# Designing a nanobody against a DUF4258 domain-containing protein

Target, DUF4258 domain-containing protein from Bacillota: MLDKIRECIKEGKWAMTAHARARAGQRKIKDEEVVYALVNGEILENYPDDPRGPSALILGYTEDKRPLHVVCAFDPSGTLLIITVYEPQPPKWVDEKTRG

Starting nanobody, numbered straight along the chain: EVQLVESGGGLVQPGGSLRLSCAASGRTDSIDLMGWFRQAPGKGRELVASIFWVDGYTYYPDSVEGRFTISRDNAKRMVYLQMNSLRAEDTAVYYCAALEDIDFSTDFNYWGQGTQVTVSS

Folding the sequences together gives this model.
């Protein structure tokens, strides 16, 4: 999955949902930071039965070391769809890898 | 708060077609994802189609085999399910569902009361 995510980024076959774009704006997360986190990140959780299609939670870091969570899936054409983005925070996340 | 009301269920012969409608009301501007689920007697609810409300991206599980199509009309606050080539195993209560704020969960927040679809000769 990570290899396909990175391939989609390189080929420009990706899009942010309206939700993800709004959340990034609200959370002051730049598009460049999302891309950096995806390219350099790791899969934290897999959701093979996601009703949006098989999806994954990617943990990555900005260049200034802030953790980001990026939820993404693939649409039927194989385009990477970024569903949401946030910085992991209590109470839902105790740290960037541990659910609360 | 979001309210969902399904309509269009009924009795249909095998091979037939049926179109379900879901009217959304209330605070619908925060809905991210709409879906149709079904529940046959003695079984759990299963997804049959989903659609991103604003972007229109769709997903269908393999179980519907390209026979169902989800669509939406944002201006009318409507979601539709077109069901073609219906079979007896499609008999179920069909539910419209909405997911608001998807950051941490894939569990749908709002559910309609359901509409019965019966496929029988």
């Amino acid at each position: 999955m990570l290899d396909k995510i990175r391939e989609c980024i390189k080929e420009g076959k990706w899009a942010m949902t309206a939700h993800a774009r709004a959340r990034a704006g609200q959370r002051k997360i730049k598009d460049e930071e999302v891309v950096y986190a995806l390219v350099n990140g790791e899969i934290l959780e897999n959701y093979p039965d996601d009703p949006r299609g098989p999806s994954a939670l990617i943990l990555g870091y900005t260049e200034d070391k802030r953790p980001l969570h990026v939820v993404c899936a693939f649409d039927p054409s194989g385009t990477l769809l970024i569903i949401t983005v946030y910085e992991p925070q209590p109470p839902k996340w105790v740290d960037e890898k541990t659910r609360g | 708060e979001v309210q969902l009301v399904e309509s269009g269920g009924g009795l249909v012969q095998p091979g037939g077609s049926l179109r379900l409608s879901c009217a959304a009301s209330g605070r619908t501007d925060s809905i991210d994802l709409m879906g149709w689920f079904r529940q046959a007697p003695g079984k759990g609810r299963e997804l049959v189609a989903s659609i991103f409300w604003v972007d229109g991206y769709t997903y269908y599980p393999d179980s519907v085999e390209g026979r169902f199509t989800i669509s939406r009309d944002n201006a009318k606050r409507m979601v539709y399910l077109q069901m073609n080539s219906l079979r007896a195993e499609d008999t179920a209560v069909y539910y419209c569902a909405a997911l608001e704020d998807i950051d941490f969960s894939t569990d749908f927040n709002y559910w309609g009361q359901g509409t019965q679809v019966t496929v029988s000769s």

Every pose and every verdict in this talk was computed by a model that predicts structures, and none of it was measured at the bench.

## CDR3, facing His19 and Arg23

The first variant carried I102E, in CDR3. In the starting design, the binder's Ile102 rested against the target's His19 and Ile83. The variant strongly outperformed the start in silico and became the best design so far. Glu102 formed a salt bridge with the target's Arg23, along with a backbone hydrogen bond to the same residue. Nearby, the binder's Asp32 picked up a salt bridge with the target's Arg52. The likely reason is charge: an acid suits a basic patch better than a greasy side chain does.

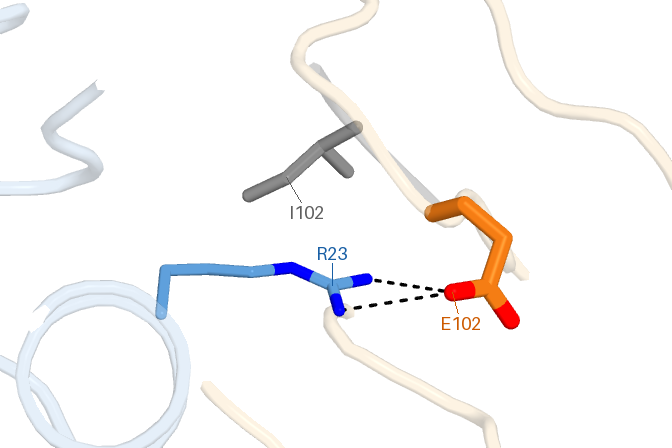
I102E, with the old side chain in gray, the new one in orange and the target's Arg23 in blue; the old binder is laid onto the new pose. Here and below, any dashes link polar atoms that lie close in one sampled model; a bond that most other predictions lack is treated as absent in the text.

Next came L99W, also in CDR3, where the binder's Leu99 made only light contact with the target's Arg52. Computed binding went down by a large margin, so Leu99 stayed. Trp99 did reach the target's His19 and Arg52, but Asp32 lost its salt bridge with Arg52, and Glu102 lost its backbone hydrogen bond to Arg23. The bulky ring probably cost more in its surroundings than it earned itself.

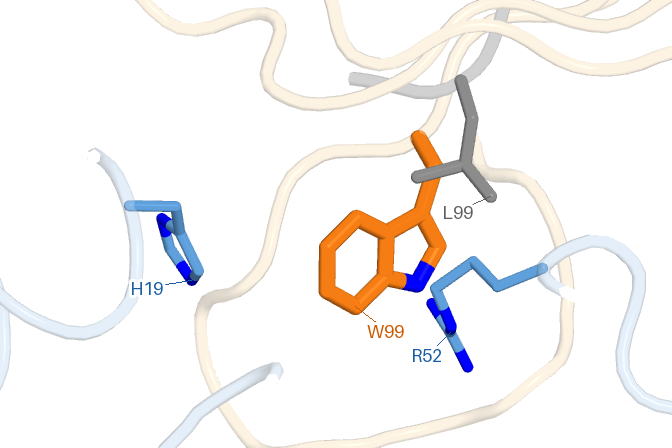
L99W, drawn with the target's His19 and Arg52.

## CDR2, with CDR1 beside it

The next substitution was Y59G, in CDR2. The binder's Tyr59 lay against the target's Arg52, Gly53 and Pro54. This variant was predicted to bind far worse, and the best design so far was unchanged. The model could not place Gly59 against the target with any confidence. Glycine has no side chain, so the loss of Tyr59's broad contact is the likely cause.

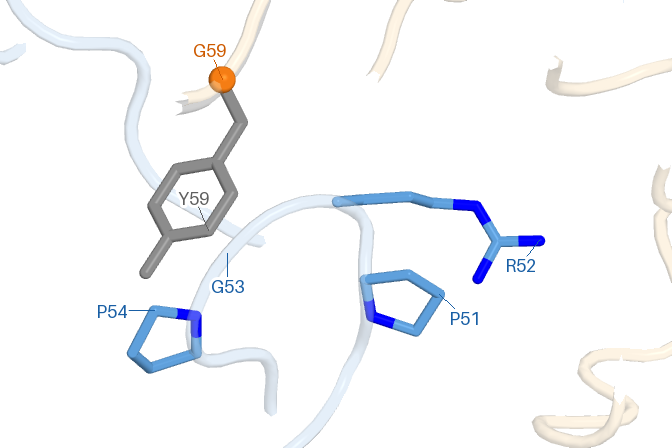
Y59G, laid onto the earlier design's pose, with the target's Pro51, Arg52, Gly53 and Pro54.

F52Y followed, in the same loop. The binder's Phe52 sat against the target's Thr17 and Arg52. Computed binding hardly moved, and Phe52 was kept. Tyr52 held both contacts and added one with the target's Leu81. The two side chains are both aromatic and close in size, which probably explains the near tie.

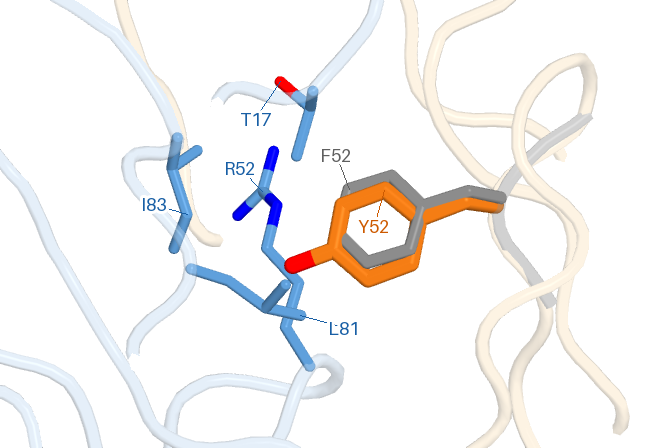
F52Y, drawn with the target's Thr17, Arg52, Leu81 and Ile83.

In CDR1, the variant was D32E. The binder's Asp32 touched the target's His19 and held a salt bridge with its Arg52. The variant was a better predicted binder, and Glu32 was carried forward. It made the same two contacts as Asp32, so the contacts don't explain the gain.

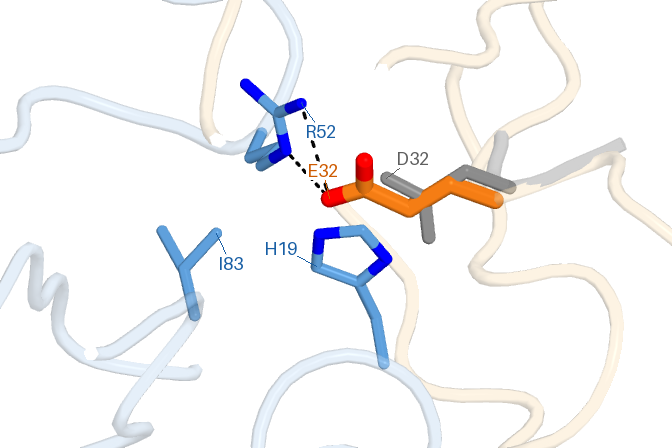
D32E, drawn with the target's His19, Arg52 and Ile83.

## CDR3 and CDR2 around Pro51 and Arg52

Position 99 came up again with L99M. The binder's Leu99 was still only brushing the target's Pro51 and Arg52. The variant underperformed the best design so far in silico, and Leu99 stayed. Met99 settled more firmly against Arg52, yet the binder's Asp103 lost its salt bridge with the target's Lys92. That lost charge pair may account for the drop.

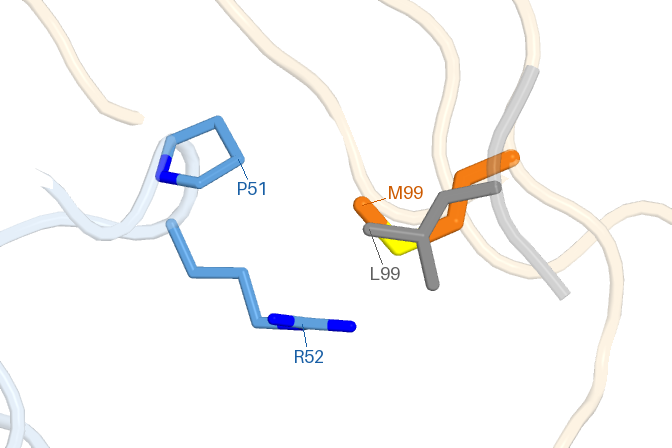
L99M, drawn with the target's Pro51 and Arg52.

Y59G was then tried a second time, now with Glu32 in place. Tyr59 still covered the target's Arg52, Gly53 and Pro54. Again the variant was a far poorer predicted binder, and it was dropped. Gly59 had no reliable placement here either, which fits the earlier inference that this spot needs a side chain.

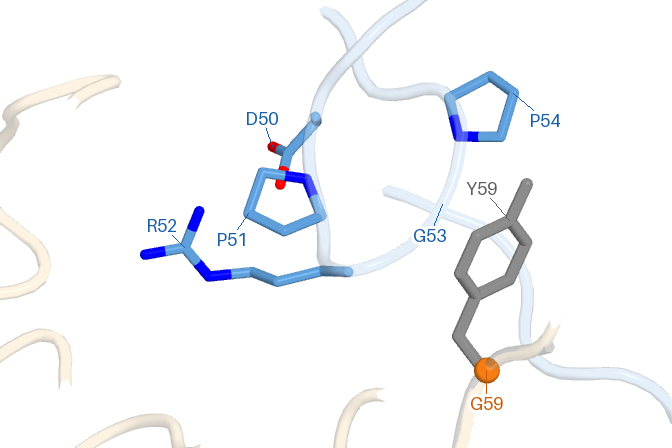
Y59G in the Glu32 background, laid onto the earlier design's pose, with the target's Asp50, Pro51, Arg52, Gly53 and Pro54.

S105I moved back to CDR3. The binder's Ser105 met the target through its backbone, with a hydrogen bond to Arg52. Computed binding went down, and Ser105 was retained. Ile105 kept that backbone bond, while the neighboring Asp103 lost its own backbone hydrogen bond to the target's Thr84. A larger side chain may have disturbed the loop, though the contacts show this only indirectly.

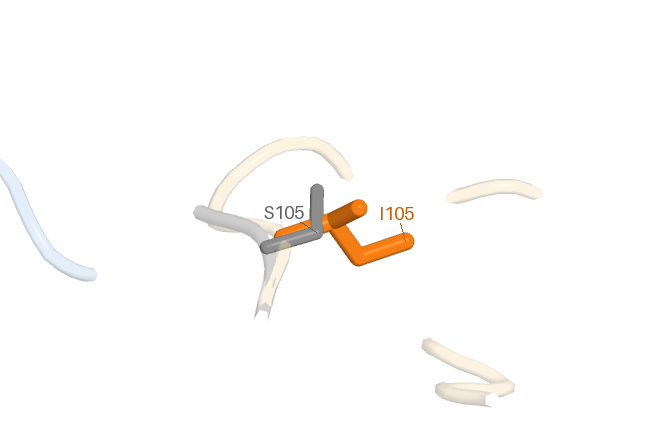
S105I, with no target residue close enough to be drawn.

## Several positions at once

One variant combined F52W, Y57I, L99M and E102Y. Before the change, Phe52 touched the target's Thr17 and Arg52, Tyr57 its Leu81, and Leu99 lightly its Pro51 and Arg52, while Glu102 gave a backbone hydrogen bond to Arg23. The combination was predicted to bind much worse and was set aside. Trp52 left Thr17 for Ile83, Ile57 stayed on Leu81, and Met99 kept only a slight contact with Pro51. Tyr102 lay against His19, Arg52 and Ile83. The binder's Glu32 lost its salt bridge with Arg52. Replacing the acid at 102 may have hurt, but four substitutions together can't be untangled.

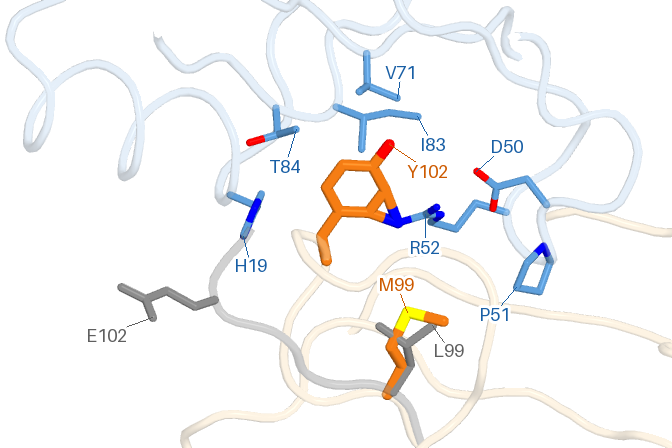
E102Y and L99M, with the old binder laid onto the new pose and the target's His19, Asp50, Pro51, Arg52, Val71, Ile83 and Thr84.

Another combined E32D, L99F, D103R and F108L. Glu32 paired with the target's Arg52 and touched His19, Leu99 grazed Pro51 and Arg52, and Phe108 rested on Pro51. Asp103 did the most, with salt bridges to Arg27 and Lys92, backbone hydrogen bonds to His19 and Thr84, and contact with Tyr86. In silico the variant fell far short of the best design so far. None of the four new residues could be placed reliably. An arginine facing Arg27 and Lys92 would be expected to repel them, though no single substitution can be blamed.

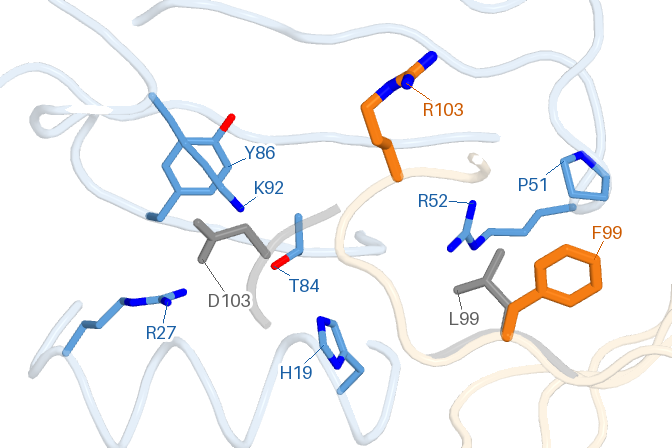
D103R and L99F, laid onto the earlier design's pose, with the target's His19, Arg27, Pro51, Arg52, Thr84, Tyr86 and Lys92.

A third set joined F52Y, D55E, Y57I and D101H. Phe52 touched the target's Thr17 and Arg52, and Tyr57 its Leu81. Asp55 sat by Thr17 and Ala18, with a side-chain hydrogen bond to Ala18's backbone, and Asp101 held a salt bridge with Lys92. This variant outperformed the best design so far in silico, and all four substitutions were carried forward. Tyr52 added contact with Leu81, and Ile57 added Asp75. Glu55 kept its hydrogen bond, and His101 exchanged the salt bridge for a backbone hydrogen bond to Arg23. The extra contacts in CDR2 may have helped, but the credit belongs to the set.

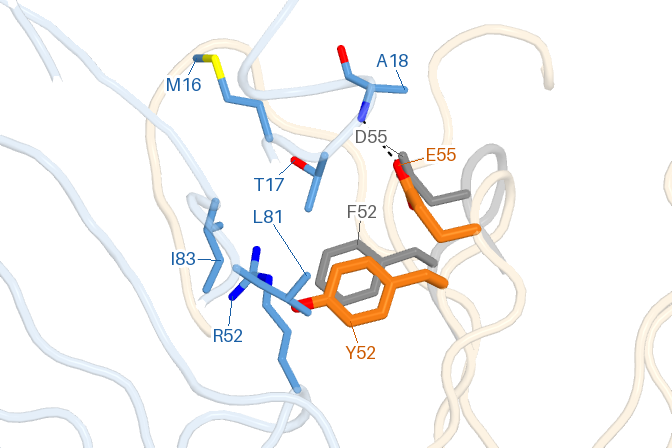
F52Y and D55E, drawn with the target's Met16, Thr17, Ala18, Arg52, Leu81 and Ile83.

## CDR3 and CDR2, from Pro51 to Lys92

T106G came next, in CDR3. The binder's Thr106 sat against the target's Asp50 and Pro51. The variant was predicted to bind far worse, and Thr106 stayed. Gly106 kept only a faint contact with Pro51, and Glu102 lost its backbone hydrogen bond to Arg23. Without a side chain, glycine fills less space and leaves the loop freer to move, which is a plausible cause.

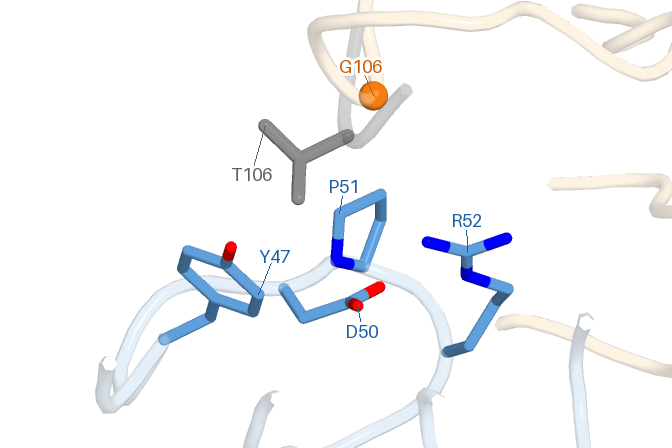
T106G, drawn with the target's Tyr47, Asp50, Pro51 and Arg52.

I57T tested one of the newly adopted residues. The binder's Ile57 lay on the target's Asp75 and Leu81. The result was a poorer predicted binder, so Ile57 remained. Thr57 made only marginal contact with Asp75 and Pro76 and none with Leu81. Asp103 gained backbone hydrogen bonds to His19 and Thr84, but these did not make up the difference. Threonine is smaller and more polar, and so probably a weaker partner for Leu81.

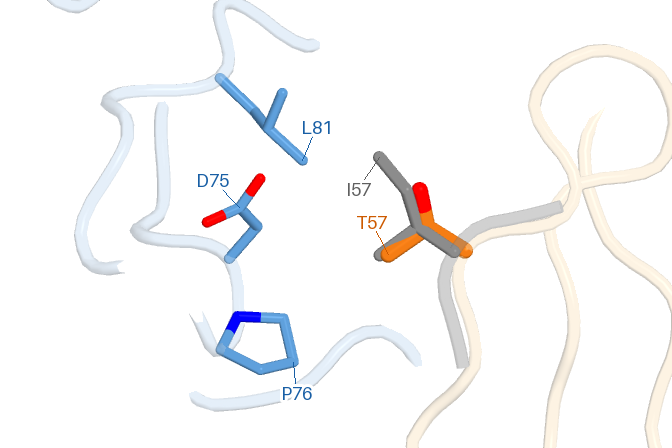
I57T, drawn with the target's Asp75, Pro76 and Leu81.

With D103E, attention returned to CDR3. The binder's Asp103 bridged the target's Arg27 and Lys92. Computed binding was essentially level, and Asp103 was kept. Glu103 held on to Lys92 but not Arg27, and His101 lost its backbone hydrogen bond to Arg23. Keeping the negative charge probably preserved most of what mattered.

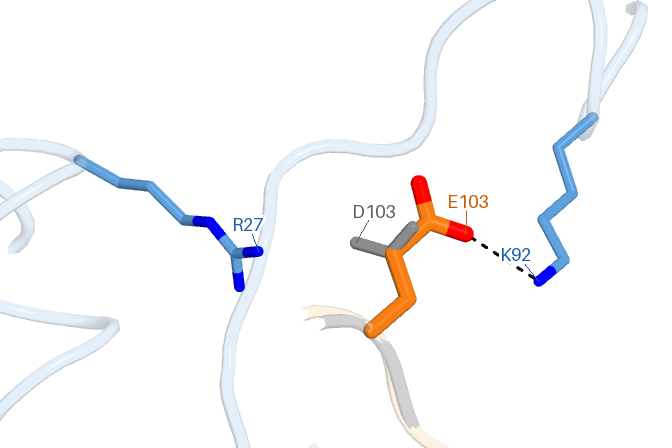
D103E, drawn with the target's Arg27 and Lys92.

Y52R was the next substitution in CDR2. The binder's Tyr52 touched the target's Thr17, Arg52 and Leu81. Predicted binding dropped sharply, and Tyr52 stayed. The new arginine kept Thr17 but lost Leu81, and it sat close to the target's own Arg52. Two like charges so near each other would be expected to repel.

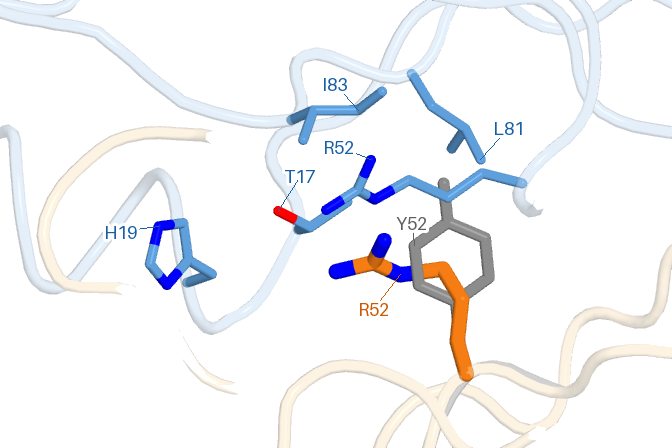
Y52R, drawn with the target's Thr17, His19, Arg52, Leu81 and Ile83.

## CDR1, beside His19 and Arg52

L33F changed a CDR1 residue. The binder's Leu33 lay on the target's Pro51 and Arg52. The variant was a much poorer predicted binder, and Leu33 was kept. Phe33 touched the same two residues, but Phe104 lost contact with Arg52, and Thr106 with Pro51. The larger ring may have crowded its neighbors.

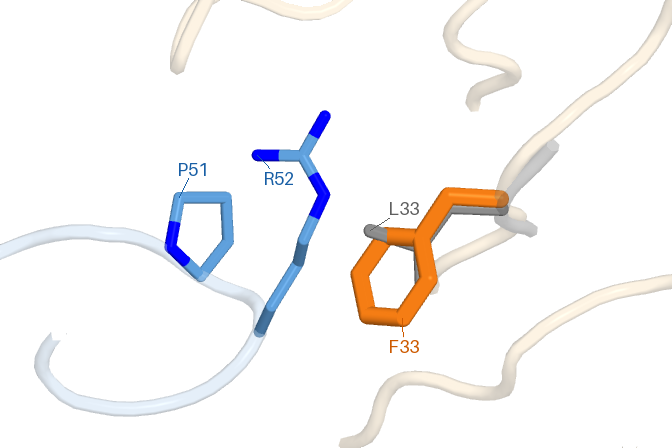
L33F, drawn with the target's Pro51 and Arg52.

E32T revisited the other CDR1 position. The binder's Glu32 touched the target's His19 and formed a salt bridge with its Arg52. In silico the variant underperformed badly, and Glu32 stayed. Thr32 still met His19, but it carries no charge, so the salt bridge was gone. That loss is the likely reason.

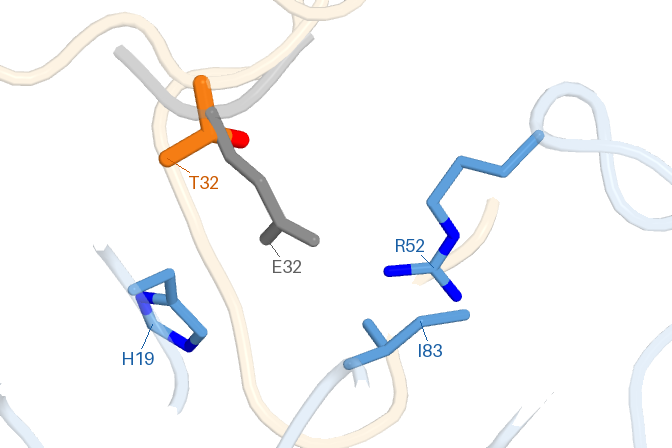
E32T, drawn with the target's His19, Arg52 and Ile83.

The best design overall therefore carried D32E, F52Y, D55E, Y57I, D101H and I102E, and it was predicted to bind far better than the start.

Final nanobody: EVQLVESGGGLVQPGGSLRLSCAASGRTDSIELMGWFRQAPGKGRELVASIYWVEGITYYPDSVEGRFTISRDNAKRMVYLQMNSLRAEDTAVYYCAALEHEDFSTDFNYWGQGTQVTVSS

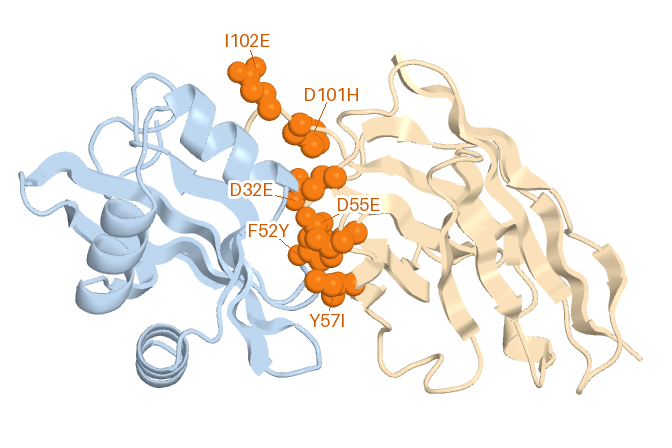
The whole final complex, with the target in pale blue, the binder in pale orange and the side chains that differ from the start as orange spheres.

## What this target wants from a binder

The predictions favor acids facing the target's basic residues. Position 32 wants a negative charge, with glutamate ahead of aspartate and threonine far behind. At 102, glutamate was far ahead of isoleucine. At 103, aspartate and glutamate were about equal, and arginine appeared only in a combination that fared badly.

In CDR2, position 52 favors a phenylalanine or tyrosine beside Arg52. Tryptophan there was tried only within a losing set. Tyr59 looks important, although glycine was its only replacement. Position 57 favors isoleucine over threonine, while isoleucine against tyrosine was never tested alone. The substitutions at 55 and 101 also lack a test of their own.

Around Pro51 and Arg52, the predictions favor leucine at 33 and 99, serine at 105 and threonine at 106. Larger is not better here: the bigger side chains tried alone at 33, 99 and 105 all lowered computed binding, even where direct contacts survived.

What to avoid, then, is a positive charge next to Arg52, glycine where a side chain covers the target, and added bulk in these close-set loops.